Side-chain swaps in a minibinder against a TerB family protein

The target is a TerB family tellurite resistance protein from Rhodocyclales, or possibly one domain of it: MRSYPDDSTEAVARVVSLAMLVDGGLDPAETALVARSGMIEQLGLSPDGFDRVVQDFCHDLLQCSAHWSAGRLSLSPEVVEQLLGEIHQPAQRVRLLRTMLEIVAADGRVTQAEAALLSHAMRRWGDDLEH

The starting binder is a helical miniprotein of 67 residues: SLKARVRELIRRIRERGRIDDEILAEFFRAFDELLEAALDAIDDGDSDEAEELWELLEEMAEILKRL

The two are predicted to dock like this:
């Protein structure tokens, strides 16, 4: 799993890609939906820049030997912590949470994995508010 | 107020034991309103308000895990 500079557009795009992965996968239809919705533009991302990060993320996941269960990718907590730990700006954290919520709400169903990711992000970024 | 509406919504969800489509739509709308208020508090430099809103956001995220 490569590292991006803190608060970089690549780091932001990768958190969006993570939310899409837990929602149902990184297929072209979901990436096109996110690009079409204006979500990535509100985060300061270009469509081509976002596509590149998605492809790089998928490549890195294949190298990390993630567990597959019932056709779903299971990521280690260490990977999730790395991705969330790259985002430090409070306003950007909130914008990302709004984007994650929109992805979660898009099909009208909430999976346990989606809820767990959102809750993990809230706790991780909430701890930084106290300090 | 937003915070009072959110607290009442959380109480209703915890008492019902299940969430129908109407409650789910209200839940997501309230969640988004809290996030917008948190952005406003951060932009205004109101750290006490941002912290209070974040506590409610954490409760909302925990409720999602029950769905």
């Amino acid at each position: 799993m490569r590292s991006y500079p803190d608060d970089s557009t690549e780091a932001v795009a990768r958190v969006v890609s993570l939310a899409m992965l837990v929602d149902g996968g990184l297929d072209p239809a979901e990436t096109a939906l996110v690009a079409r919705s204006g979500m990535i533009e509100q985060l300061g991302l270009s469509p081509d820049g976002f596509d590149r990060v998605v492809q790089d993320f998928c490549h890195d996941l294949l190298q990390c030997s993630a567990h597959w269960s019932a056709g779903r990718l299971s990521l280690s907590p260490e990977v999730v912590e790395q991705l969330l730990g790259e985002i430090h700006q409070p306003a950007q954290r909130v914008r990302l949470l709004r984007t994650m919520l929109e992805i979660v709400a898009a099909d009208g169903r909430v999976t346990q994995a989606e809820a767990a990711l959102l809750s993990h992000a809230m706790r991780r970024w909430g701890d930084d508010l106290e300090h | 107020s937003l915070k009072a509406r959110v607290r009442e919504l959380i109480r209703r969800i915890r008492e019902r034991g299940r969430i129908d489509d109407e409650i789910l739509a209200e839940f997501f709308r309230a969640f988004d309103e809290l996030l917008e208020a948190a952005l406003d508090a951060i932009d205004d430099g109101d750290s006490d308000e941002a912290e209070e809103l974040w506590e409610l956001l954490e409760e909302m995220a925990e409720i999602l895990k029950r769905l």

The site on the target is mostly helical. It offers hydrophobic side chains (V94, L97, L101, V104, L118, M122, W125, L129), small residues such as P90, A91, A115, S119 and G126, and the positively charged R93, R98 and R123. A loop adds G108, R109 and V110.

Every structure and outcome here is computed, so effects on binding are informed guesses rather than measurements. Each trial applies one or more swaps to the best design so far, called the reference. The first reference is the starting binder, which the prediction cannot place on the target with confidence.

Is a binder carrying F31Y, L57P and E62G predicted to improve on the reference? No, it is a step backward. Neither design has a reliable placement, so contacts cannot explain the result. Proline and glycine generally destabilize helices, and both land in the binder's third helix, but the three swaps cannot be judged separately. All are dropped.

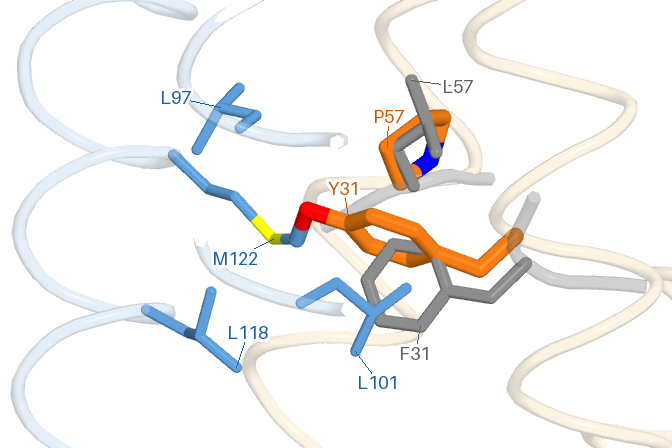
F31Y and L57P near target L97, L101, L118 and M122, with old side chains in gray, new ones in orange and target residues in blue. Only one of the repeated predictions is pictured each time, with dashes for its possible hydrogen bonds; some don't hold up in repeat predictions, and the text doesn't count them.

Which direction does predicted affinity move with W54A? Downward. The swap replaces a large aromatic side chain in the third helix with a methyl group. Losing so much hydrophobic surface could matter, though the placement is uncertain both before and after. W54 stays.

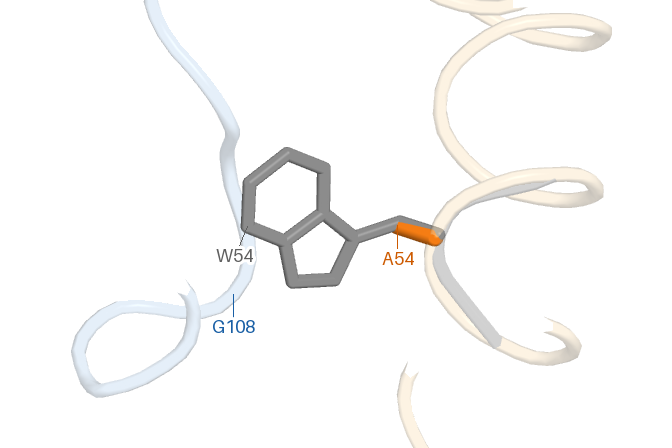
W54A with target G108, the old binder laid onto the new pose.

What would you expect from E51R? Stronger binding, the prediction says. The binder now takes up a definite position, with R51, on the third helix, just grazing target L129. The neighboring target residue is the acidic E130, so trading a negative charge for a positive one plausibly suits this end of the site. The variant becomes the reference.

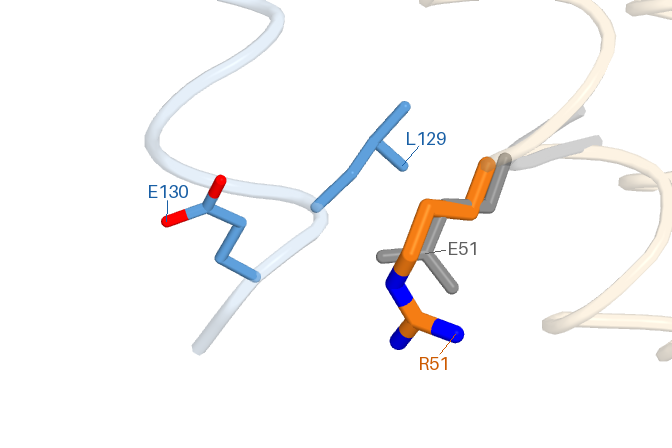
E51R beside target L129 and E130.

Does E58I make a better binder in the prediction? Yes, it is an improvement. Binder E58 only brushes target M122, R123 and G126, whereas isoleucine rests against M122 and R123. A nonpolar side chain is a natural partner for methionine and for the hydrocarbon stem of arginine.

Contacts shift elsewhere too. Binder F31, L39 and I42 pick up target L118, P90 and L129, respectively, while binder F28, L35 and A61 let go of V110, V94 and M122. The benefit may therefore include a reseating of the whole binder. I58 is carried forward.

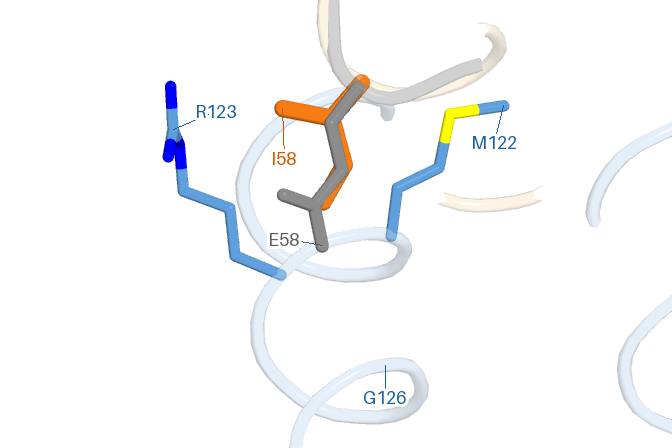
E58I with target M122, R123 and G126.

Where does computed affinity go with F31W, E36P and L57Y together? Sharply downward. In the reference, binder F31 lies against target L101, L118 and M122, E36 forms a salt bridge with R98, and L57 touches M122. The variant can no longer be placed reliably. Bulkier rings may crowd the interface, and proline both removes a charge and strains the second helix, but no single swap can be blamed. None is kept.

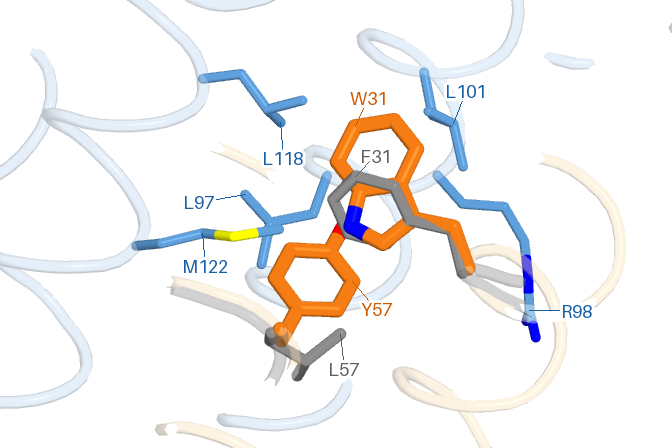
F31W and L57Y with target L97, R98, L101, L118 and M122, the variant laid onto the earlier design's pose.

What should we expect of L39D? Much weaker predicted binding. Binder L39, on the second helix, covers target P90, A91 and V94, and with aspartate there the binding position becomes uncertain. This nonpolar patch probably offers a charged group nothing in return for shedding its water. The leucine remains.

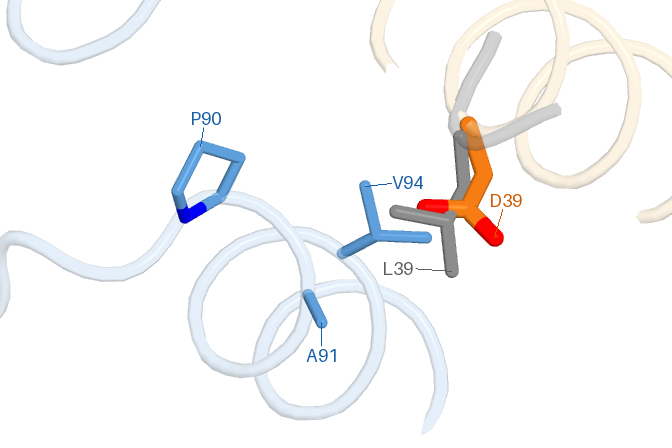
L39D facing target P90, A91 and V94.

Would D21R, F27I and E55A together be predicted to beat the reference? Yes, they would. Binder positions 21 and 27, on the second helix, have no lasting contact with the target before or after. E55, on the third, sits near the like-charged target E130, and alanine removes that pairing. Relieved repulsion is a reasonable guess, although no variant isolates it.

Meanwhile, binder L24 gains target R109, L35 regains V94 and W54 gains W125, while binder F31 loses L118 and L64 loses V110. All three swaps enter the reference.

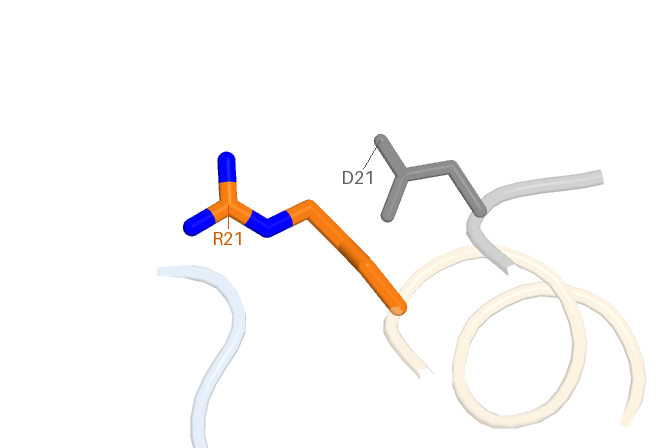
D21R, with no target residue close enough to be drawn.

Which way does K3A push predicted affinity? Neither way; it stays about where it was. This position on the binder's first helix has no steady contact with the target as either lysine or alanine, which fits the lack of effect. The reference keeps K3.

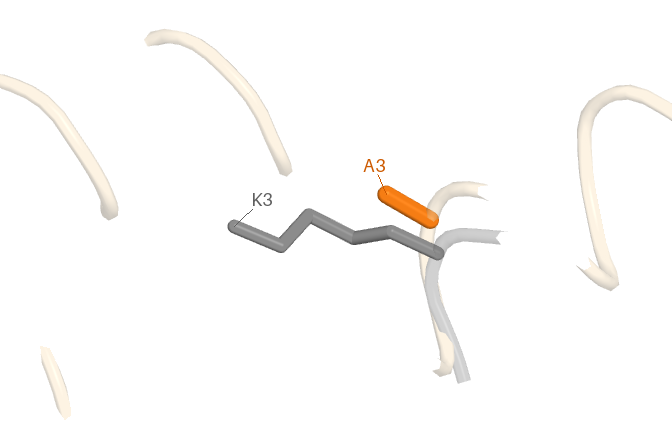
K3A, with no target residue near enough to appear.

What would you expect if F31E were applied? Roughly unchanged binding, as modelled. Binder F31 touches target L101 and M122, and glutamate retains only L101. Its methylene groups may stand in for part of the ring, but the contacts do not really explain why a charge is tolerated here. The swap is not adopted.

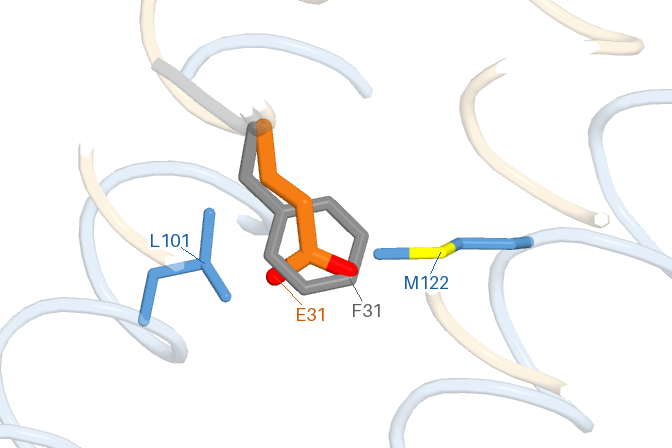
F31E with target L101 and M122.

Is the combination of E36D, R51E and I58E a predicted improvement? No, it is a setback. D36 preserves the salt bridge with target R98. Binder R51 touches target L129 and hydrogen-bonds to its backbone, whereas E51 keeps the touch without the bond. E58 still lies against target M122 and R123, as isoleucine does, but binder E62 loses its packing against R123. The result is consistent with undoing two earlier gains, though it does not apportion the loss. The reference stands.

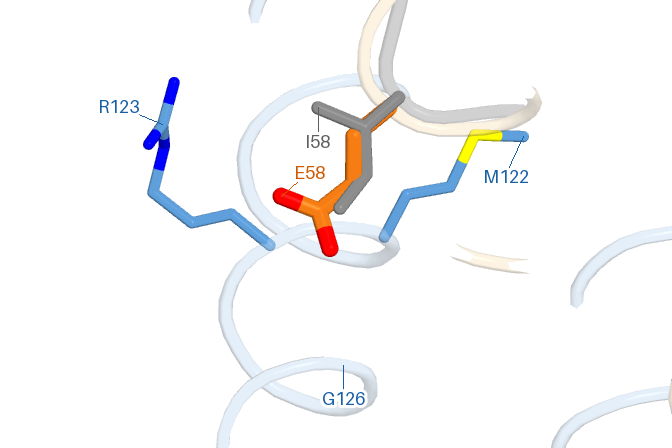
I58E with target M122, R123 and G126.

How does computed affinity respond to R51D? It falls steeply. The arginine's packing and backbone hydrogen bond at target L129 give way to an uncertain placement of the whole binder. Aspartate is short, cannot donate that bond and puts negative charge near target E130. Both acids tried here compare poorly with arginine, which suggests that charge matters, and perhaps reach as well. R51 stays.

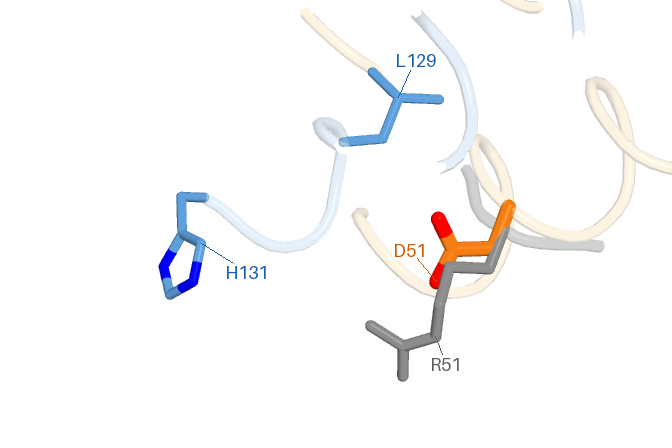
R51D near target L129 and H131.

What can be expected from F31Y on its own? Far weaker binding, according to the prediction. Tyrosine touches target L101 and M122 just as phenylalanine does, while binder F28 loses target V104. That seems a small change for so large a drop. Since glutamate is tolerated, polarity alone is an unlikely cause. A rigid ring may have no room for an added hydroxyl, where a flexible chain can adjust. F31 is retained.

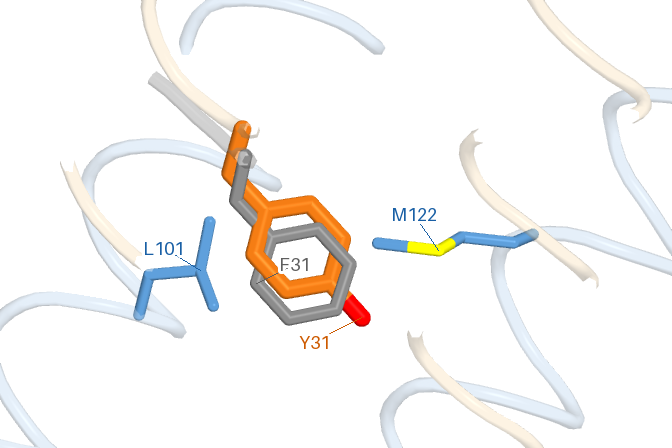
F31Y with target L101 and M122.

Is A50L predicted to do better than the reference? Yes, it is a step forward. Binder A50, early in the third helix, scarcely reaches target L129, while leucine settles against it. Binder I42 gives up its own contact with L129, so the new side chain seems to take over that hydrophobic spot and perhaps covers it better. L50 joins the reference.

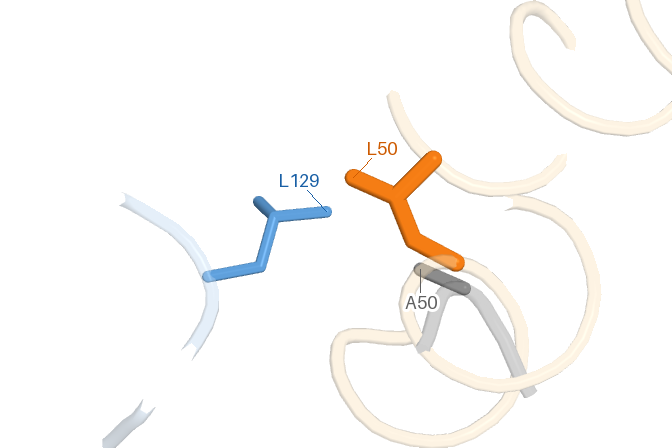
A50L beside target L129.

In which direction does E36D alone move predicted affinity? It essentially stays put. Both acids form the salt bridge with target R98, so this pairing appears to tolerate a shorter side chain. That also points toward R51E, I58E or both as the source of the loss when all three came together. E36 is kept.

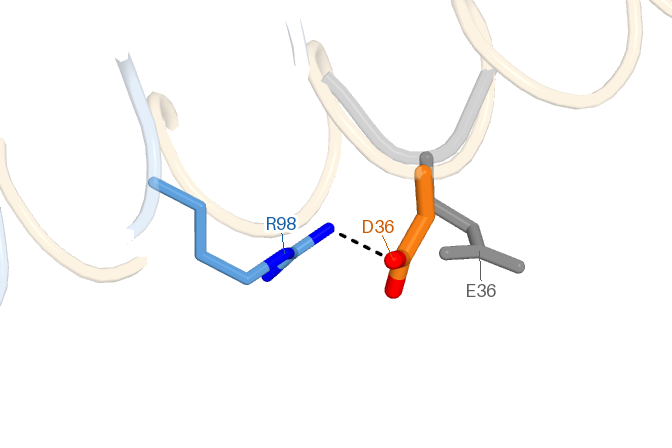
E36D with target R98.

What would you expect of W54L? A large drop in predicted binding. Binder W54 nestles among target V94, L97, W125, G126 and L129, and hydrogen-bonds to the backbone of M122. With leucine, the binder has no dependable position. Alanine also fared worse here, so being nonpolar is apparently not enough: neither replacement has tryptophan's broad ring or its NH donor. W54 remains.

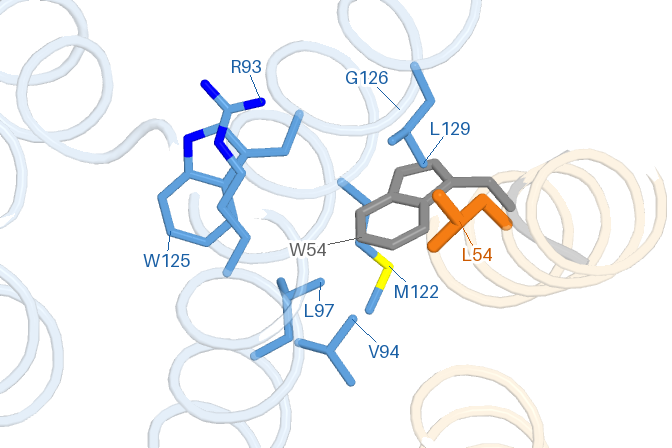
W54L among target R93, V94, L97, M122, W125, G126 and L129.

Do L24F, A61Y and E62Q together improve the predicted binding? No, they are a long step backward. Binder L24 rests on target R109 and V110, but F24 makes no lasting contact. A61 touches only target S119, while Y61 spreads over A115, L118, S119 and M122 and hydrogen-bonds to the backbone of A115. Q62 loses the glutamate's hydrogen bond to target S119 and its salt bridge with R123.

Binder A38 gains target V94, but L57 and I58 both come off M122, and I58 also leaves R123. The tyrosine may wedge the third helix away, though its effect cannot be separated from the other swaps. New contacts at one position evidently need not help the interface as a whole. All three are discarded.

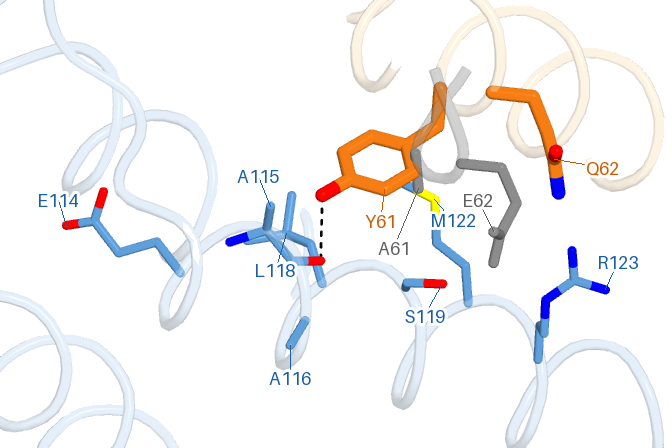
A61Y and E62Q with target E114, A115, A116, L118, S119, M122 and R123.

The best design overall carries D21R, F27I, A50L, E51R, E55A and I58 in place of E58. It has a confidently modelled interface and is predicted to bind far better than the starting binder: SLKARVRELIRRIRERGRIDREILAEIFRAFDELLEAALDAIDDGDSDELRELWALLIEMAEILKRL

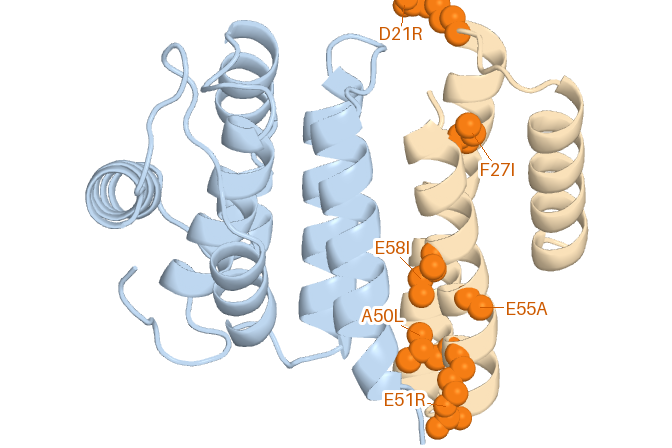
The whole final complex, with the target in pale blue, the binder in pale orange and side chains that differ from the start as orange spheres.

So what does this target want from a binder? The predictions favor a hydrophobic face on the second and third helices. Tryptophan at binder position 54 lies among target V94, L97 and W125, leucine at 39 covers A91 and V94, leucine at 50 meets L129, and isoleucine at 58 meets M122 and R123. Binder L24, F28, L35 and L57 extend that face, though none was tested alone. Position 31 accepts phenylalanine or glutamate.

Around this face, the predictions favor complementary charge: arginine at binder position 51, toward the target's L129 and E130, and either acid at 36, opposite R98. Binder D32 also pairs with target R98, and E62 with R123, though their individual worth is untested. They disfavor smaller side chains at 54, aspartate at 39, acids at 51 and tyrosine at 31. Proline within the helices and bulky rings at 24, 57 or 61 also deserve caution, but that evidence comes only from combined swaps.